# Mutating a minibinder against NadR

The starting design was a 71-residue minibinder modelled against the bacterial transcription repressor NadR. None of these binders was made or assayed, so all structures and binding effects are predictions.

Target sequence: MNTQQRRNKILELLKSCKEPMSGSELAKIFNVTRQVIVQDIAILRAAGNNIIATAQGYMVQGTMLPYTKQIAVRHDADLTREELLTFVECGCKVIDVIVEHPIYGELRGMLMLSTSEDVENFLNAVKEHRASLLSQLTDGVHIHTIEAINLDCINKAEKLLKEKGMLLE

Starting design: GDDDADLRFSATFYIRRDDDTGDLTQDIEVTVRRDGKEVTEPGILLLKDATPDTIELALAINRERAIEALN

Modelled complex:
């Protein structure tokens, strides 16, 4: 199997799999090193494929839910759990966090949070690695890209965030 | 143009799990755009114990690298 054939099959496998796949899994399947897989992924992304790395492995970033919206919020970091839970409990998927840095422009962190378990896993990982949230660079102002199966999910989340004093309009 | 006002830098941060160690790592992908021309490069991973200051240092380093690649 040549390099181009391997890259094509990696992409097809990631598109067909509902769950993320680790670099080790891909390396084993294709009988190559993990370093080769990392390079293959980088080349596939440079070619325009929406492959993202997550804590669970590589996946194709999907916009499979029909409704999407960017929602601007502001709050202190200690309210992050409450904010993220509000989205997912309303049926919204949190795709990312985006901050507009005055010097460095758009900074985007990929989240892909669909459930309360996803939110808790993300927050635990941040805490364990003592990582700062991107919103801390911009005094708590940030944007989320949200997906949902219908607009009512998004509207409900926005209403709750407004009632909590977090929503920027 | 070569005006700094037309230069747009952006970065995307990904959290990735290392299968051998089980540790979480963070990757950066950086993009610089000017006059419809765009360069996207893998960034330097500096952020294991990220603070606002270390994140901004990593951004500064990667911005300079991406500008050089664009030029």
């Amino acid at each position: 199997m040549n390099t181009q054939q391997r890259r094509n099959k990696i992409l097809e496998l990631l598109k067909s799999c509902k769950e993320p796949m680790s670099g080790s899994e891909l390396a084993k399947i294709f009988n190559v090193t993990r370093q080769v897989i990392v390079q293959d992924i980088a080349i596939l992304r440079a070619a325009g494929n929406n492959i993202i790395a997550t804590a669970q492995g590589y996946m194709v970033q999907g916009t499979m839910l029909p409704y999407t919206k960017q929602i601007a919020v502001r709050h202190d970091a200690d309210l992050t759990r409450e904010e993220l839970l509000t989205f997912v409990e309303c049926g919204c998927k949190v795709i990312d966090v985006i901050v507009e840095h005055p010097i460095y422009g758009e900074l985007r962190g990929m989240l892909m949070l669909s459930t309360s378990e996803d939110v808790e896993n993300f927050l635990n990982a941040v805490k364990e690695h003592r990582a700062s949230l991107l919103s801390q660079l911009t005094d708590g102002v940030h944007i989320h890209t949200i997906e949902a199966i219908n607009l009512d999910c998004i509207n409900k989340a926005e209403k709750l965030l407004k009632e909590k004093g977090m929503l920027l309009e | 143009g070569d005006d700094d006002a037309d230069l747009r830098f952006s970065a995307t941060f990904y959290i990735r799990r290392d299968d051998d160690t089980g540790d979480l790592t963070q990757d950066i992908e950086v993009t610089v755009r000017r006059d419809g021309k765009e360069v996207t490069e893998p960034g330097i991973l500096l952020l294991k114990d990220a603070t606002p200051d270390t994140i901004e240092l990593a951004l500064a380093i990667n911005r300079e690298r991406a500008i050089e690649a664009l030029n």

The binder's first strand paired with a NadR strand, Ala11 and Phe13 forming backbone hydrogen bonds along target Glu106, Arg108 and Met110. The Phe13 ring rested on target Leu107 and Leu134, while the binder's second helix covered target Tyr104. Binder Asp20 and Glu29 formed salt bridges with target Arg34 and Arg45, respectively. Below, residues belong to the binder unless assigned to the target.

## Round 1: p.Thr12Ile/p.Arg16Ser

Both mutations fell in the first strand, where Thr12 lay against target Arg108 and Met110, and Arg16 against target Tyr58.

Predicted binding was essentially unchanged, and the starting design stayed. Ile12 kept only target Met110, and Ser16 grazed target Ala55. Asp20 gained a salt bridge to target Lys28, but Asp19 approached the like-charged target Glu25, so gains and losses may have cancelled.

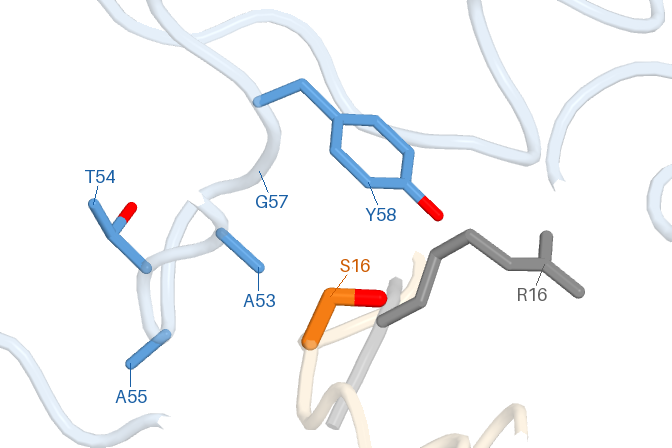
The p.Arg16Ser site, with the old side chain gray, the new one orange, and target residues including Ala55 and Tyr58 blue. Dashes in these pictures mark polar contacts in a single prediction; only those that persist from model to model count as bonds in the text.

## Round 2: p.Tyr14Phe/p.Leu24Lys

Tyr14, in the first strand, touched target Arg45, Ile52 and Met110. Leu24, in the second, met target Ala55, Ala125 and His129, its backbone hydrogen-bonding to that histidine.

The pair was predicted to weaken binding and was dropped. Phe14 touched target Ala53 and Met110, while Lys24 lost target Ala55 and the hydrogen bond. Either removing the hydroxyl or putting a charge in place of leucine could have been responsible.

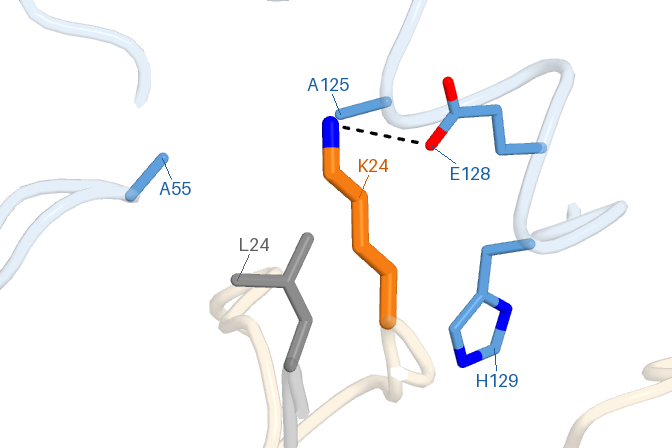
The p.Leu24Lys site beside target Ala55, Ala125 and His129.

## Round 3: p.Ser10His/p.Phe13Glu

Along the paired strand, Ser10 touched target Glu106, and Phe13 sat on target Leu107 and Leu134.

These mutations were predicted to weaken binding greatly and were discarded. The variant could not be placed reliably on NadR. Burying a carboxylate among leucines was a plausible cause, though the histidine may have contributed.

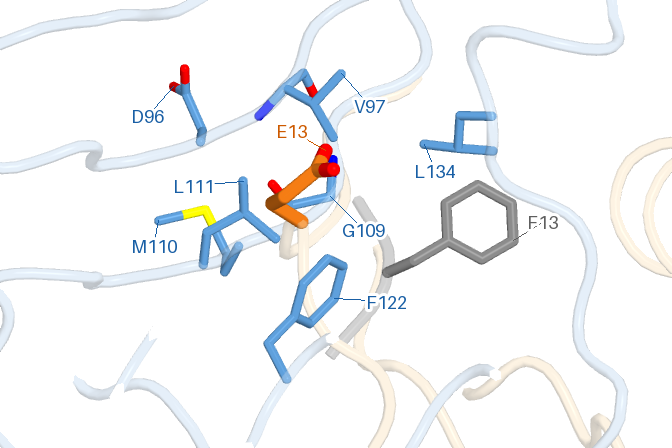
The p.Phe13Glu mutation, overlaid on the earlier pose near target Met110, Phe122 and Leu134.

## Round 4: p.Ile15Tyr/p.Glu29Trp

Ile15, in the first strand, contacted target Phe122. Glu29, in the second, paired with target Arg45.

Predicted binding weakened, leaving the starting design in place. Tyr15 reached target Leu111 and Phe122, and Trp29 spread over target Ile41, Ala42 and Arg45. The added packing apparently did not repay the loss of the salt bridge and of contacts elsewhere, including that of Phe9 with target Tyr104.

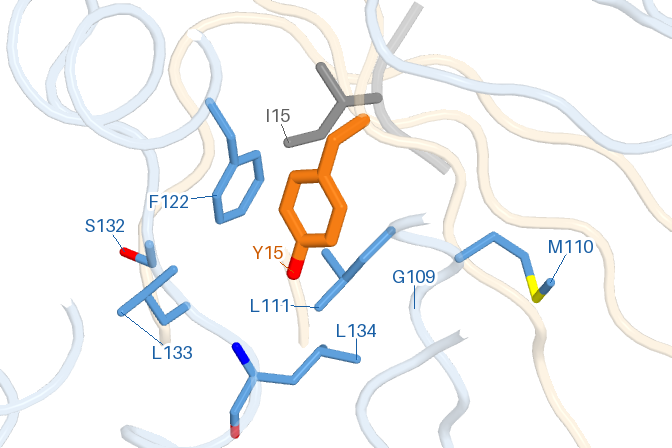
The p.Ile15Tyr site with target Leu111 and Phe122.

## Round 5: p.Pro42Val/p.Lys48Ser

Pro42, in the third strand, had no lasting contact with NadR, and loop residue Lys48 only brushed target His129.

Together the mutations were predicted to strengthen binding, and the variant became the best design so far. Val42 met target Gln39, Ser48 settled against target His129, and the Thr40 backbone gained a hydrogen bond to target Gln39, although Leu24 and Ala50 lost hydrogen bonding. Valine suits a strand better than proline and may have helped this one engage, but neither mutation was tried alone.

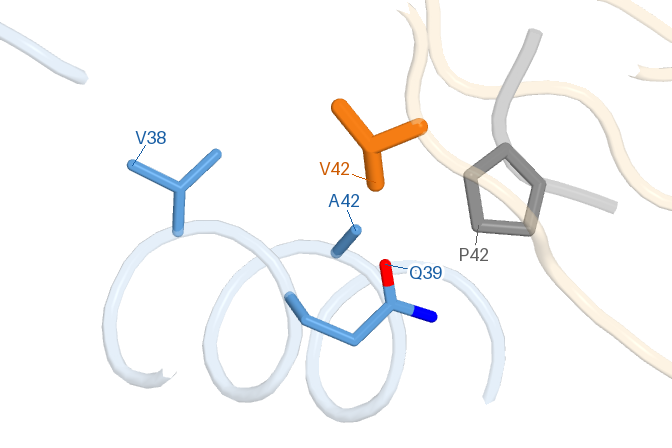
The p.Pro42Val site facing target Val38, Gln39 and Ala42.

## Round 6: p.Ser48Asn/p.Leu59Phe

The new Ser48 touched target His129, while Leu59, in the second helix, nestled against target Tyr104 and Leu107.

A large weakening of binding was predicted, and neither mutation was kept. No dependable bound arrangement emerged. Phenylalanine may have been too bulky for the leucine's space, or asparagine may have disturbed the loop.

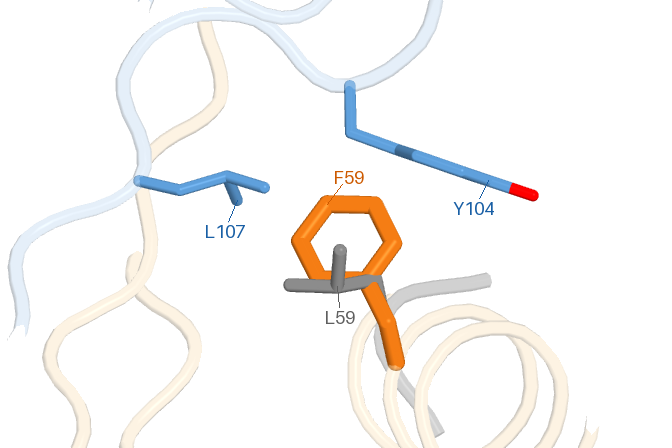
The p.Leu59Phe site with target Tyr104 and Leu107.

## Round 7: p.Glu38Trp/p.Pro52Phe

Glu38, in the third strand, skimmed target Ala46 and Ala47. Pro52, in the second helix, rested on target Ser132 and Leu137.

This pair was predicted to weaken binding sharply and was set aside. With the binder's placement uncertain, contacts offered no explanation, though either large ring might have crowded the interface.

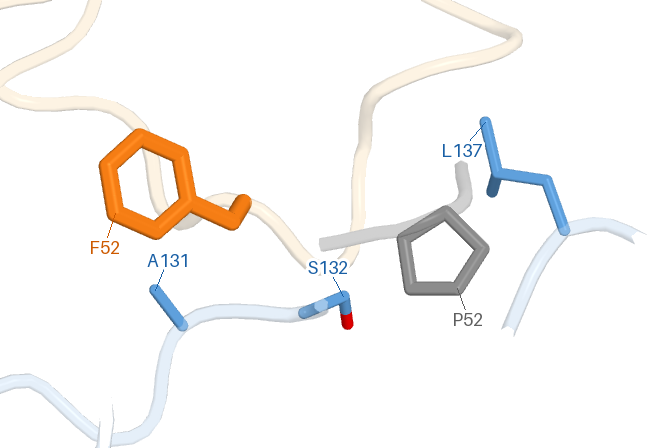
The p.Pro52Phe mutation, superimposed on the earlier pose beside target Ala131, Ser132 and Leu137.

## Round 8: p.Asp2Pro/p.Thr12Leu

Asp2, in the first helix, had no regular partner on NadR. Thr12 now touched only target Met110.

Predicted binding hardly moved, so the round 5 design remained. Leu12 added target Arg45 and Arg108, but Tyr14, Arg16 and Asp20 lost packing against target Arg45, Tyr58 and Arg34, respectively. Contacts seemed to have been redistributed without net benefit.

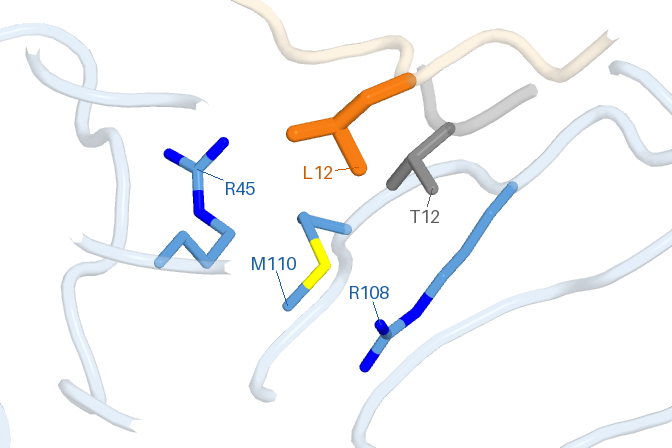
The p.Thr12Leu site among target Arg45, Arg108 and Met110.

## Round 9: p.Asp19Tyr/p.Ser48Leu

Both positions lay in loops, Asp19 hydrogen-bonding to target Ser22 and Ser24, and Ser48 touching target His129.

Binding was predicted to weaken severely, and the variant was dropped. Tyr19 touched target Ser22 and bonded to the backbone of target Gln56, while Leu48 still met the histidine. Losing the carboxylate's bonds to the serines probably hurt, though a larger residue at 48 may also have mattered.

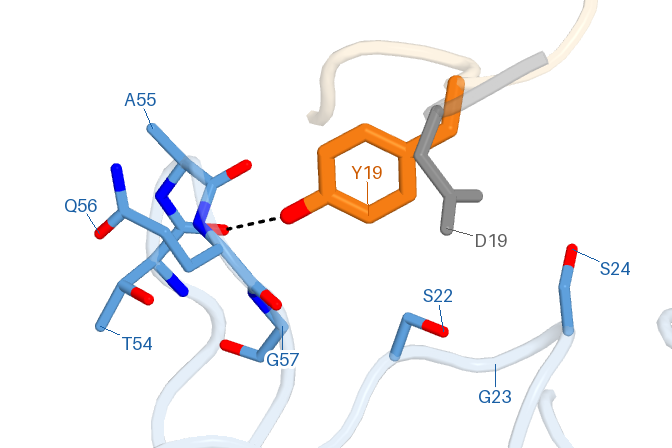
The p.Asp19Tyr site near target Ser22, Ser24 and Gln56.

## Round 10: p.Pro52Asp/p.Arg63Ala

In the second helix, Pro52 contacted target Ser132 and Leu137, and Arg63 leaned on target Tyr104.

The combination was predicted to strengthen binding and joined the round 5 mutations in the best design so far. Asp52 hydrogen-bonded to target Ser132 through both backbone and side chain, while still touching target Leu137. Ala63 retained target Tyr104, and Leu47 gained target Ala125. Unlike proline, aspartate offers a backbone NH and a small polar side chain, which plausibly suited the serine. The alanine's share could not be separated.

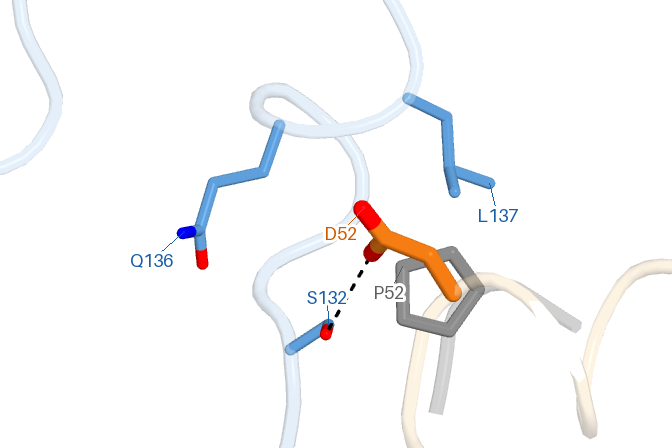
The p.Pro52Asp site with target Ser132, Gln136 and Leu137.

## Round 11: p.Asp3His/p.Phe13Leu

Asp3, in the first helix, made no persistent contact. Phe13 lay against target Leu107, Arg108 and Leu134.

The prediction was for weaker binding, and the pair was not kept. Leu13 preserved the backbone pairing but lost the ring's packing, suggesting that a hydrophobic residue here also needed enough reach.

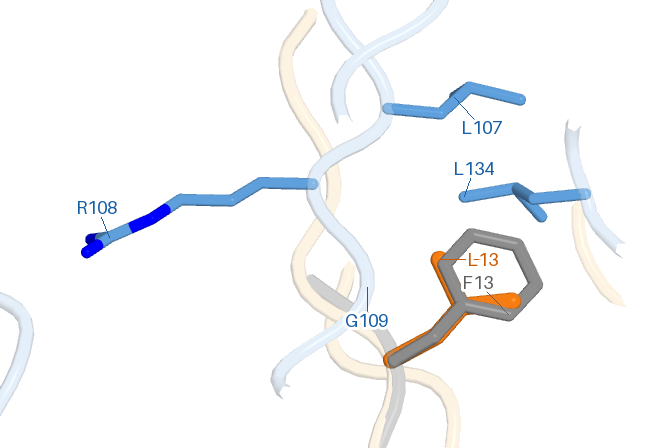
The p.Phe13Leu site against target Leu107, Arg108 and Leu134.

## Round 12: p.Thr40Pro/p.Ile44Glu

In the third strand, the Thr40 backbone bonded to target Gln39, and Ile44 touched target Val38.

These changes were predicted to weaken binding greatly and were rejected. The complex had no trustworthy geometry. Proline may have distorted the strand, and glutamate was probably a poor partner for valine.

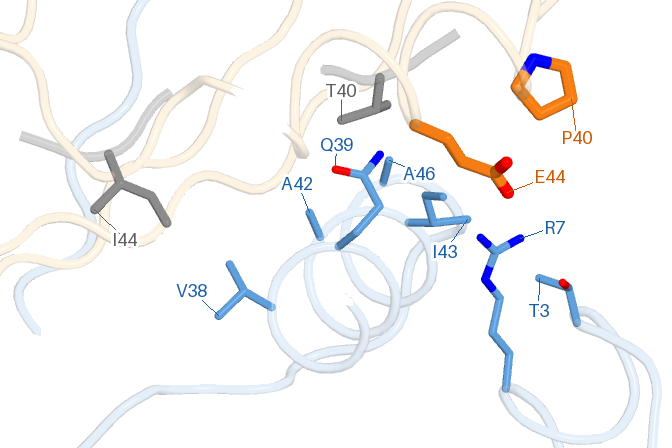
The p.Thr40Pro/p.Ile44Glu pair, overlaid on the earlier pose near target Val38 and Gln39.

## Round 13: p.Glu29Ala/p.Glu41Arg

Glu29 touched target Ala42 and formed its salt bridge with target Arg45. Glu41, in the third strand, just reached target Gln39.

Predicted binding fell steeply, so the round 10 design stood. How the variant sat was unresolved, but removing the salt bridge while adding positive charge may have spoiled the fit to this arginine-bearing target helix.

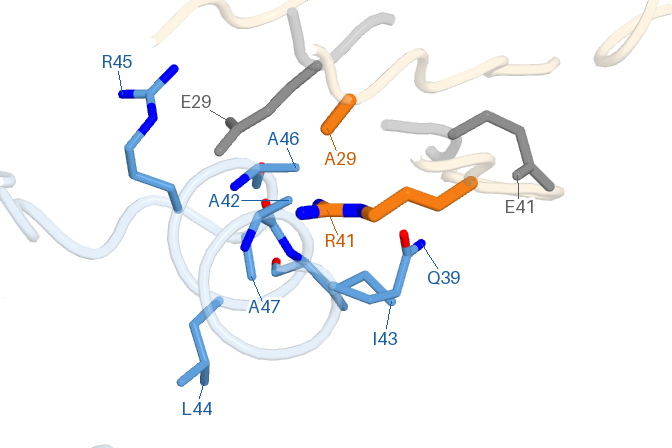
The p.Glu29Ala/p.Glu41Arg pair, placed on the earlier pose beside target Gln39, Ala42 and Arg45.

## Round 14: p.Glu29Trp/p.Val42Leu

Glu29, the partner of target Arg45, was changed along with Val42, which rested on target Val38 and Gln39.

Much weaker binding was predicted, and both mutations were discarded. No reliable placement was found. Trp29 had still allowed a defined complex in round 4, so Leu42 or the changed background may have compounded the loss of charge.

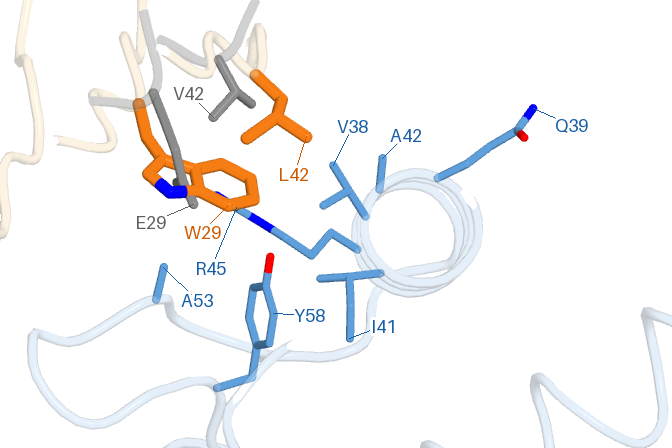
The p.Glu29Trp/p.Val42Leu sites with target Val38, Gln39 and Arg45.

## Round 15: p.Arg33Tyr/p.Ala50Leu

Arg33, in the second strand, had no consistent target contact. Loop residue Ala50 bonded backbone to backbone with target Ser132.

The pair was predicted to weaken binding drastically and was not carried forward. The binder's position became uncertain, leaving the cause unclear. Leucine might have prevented the loop's close approach.

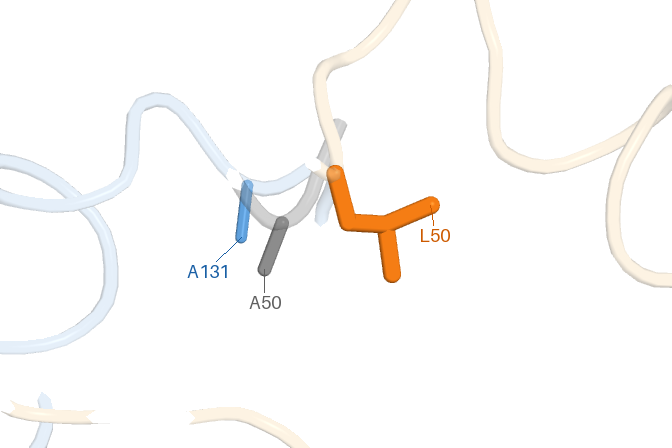
The p.Ala50Leu site next to target Ala131.

## Round 16: p.Phe13Val/p.Leu47Val

Phe13 covered target Leu107, Arg108 and Leu134, and loop residue Leu47 touched target Ala125, His129 and Ala131.

Shrinking both was predicted to weaken binding greatly, and the variant was dropped. Val13 kept its backbone bonds but packed only against target Leu134. Val47 lost target Ala125, and Ser48 and Asp52 also lost contacts. The valines probably left this surface underfilled.

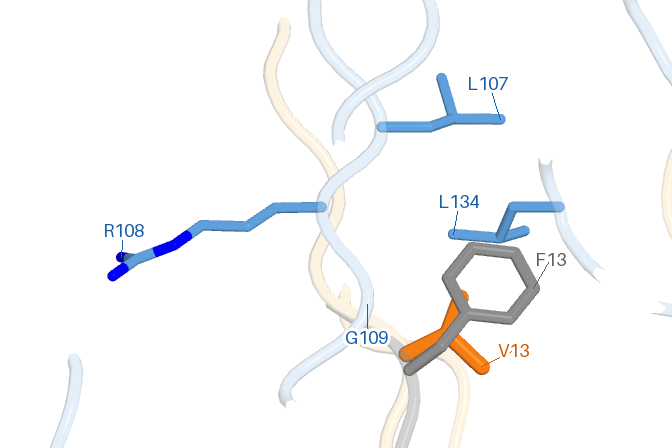
The p.Phe13Val site with target Leu107, Arg108 and Leu134.

## Round 17: p.Glu29Ile/p.Glu38Gln

Glu29 engaged target Ala42 and Arg45, whereas Glu38 only grazed target Ala46.

Binding was predicted to weaken sharply, and neither mutation was retained. New contacts could not be assigned reliably. The lost salt bridge was a likely cause, consistent with every other replacement of Glu29, although none was tried alone.

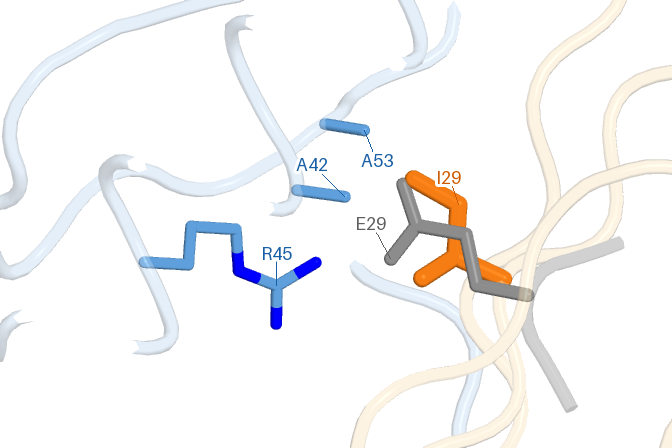
The p.Glu29Ile site near target Ala42, Arg45 and Ala53.

## The final design

The overall best came from round 10 and carried p.Pro42Val/p.Lys48Ser/p.Pro52Asp/p.Arg63Ala. Together these mutations were predicted to strengthen binding greatly over the start, with a confidently modelled interface.

Final sequence: GDDDADLRFSATFYIRRDDDTGDLTQDIEVTVRRDGKEVTEVGILLLSDATDDTIELALAINAERAIEALN

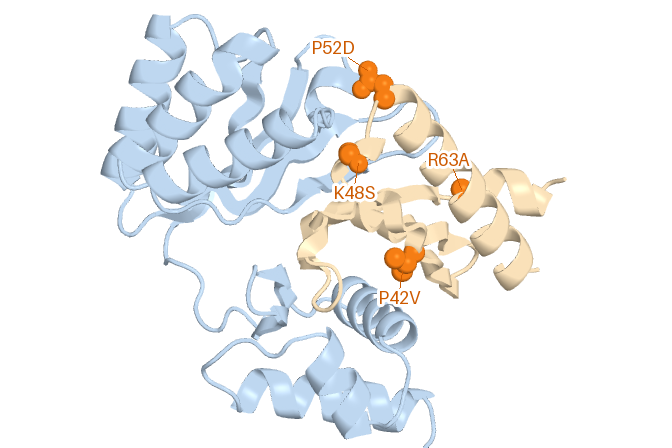
The final complex, with NadR pale blue, the binder pale orange, and side chains differing from the start as orange spheres.

## What NadR wanted from a binder

The predictions favored a strand paired with NadR through binder positions 11 and 13, with phenylalanine at 13 reaching target Leu107 and Leu134. Around it, they favored keeping aliphatic side chains at 15, 44, 47 and 59, aspartate at 19 for target Ser22 and Ser24, and glutamate at 29 for target Arg45. Position 12 tolerated isoleucine or leucine without benefit.

Predicted gains came from valine at 42 with serine at 48, and from a hydrogen-bonding aspartate at 52 with alanine at 63. Because mutations always came in pairs, single-position preferences remained inferences. With that caution, the predictions favored avoiding smaller or charged residues at 13, loss of the acids at 19 and 29, proline in the third strand, and added bulk at 48, 50, 52 and 59.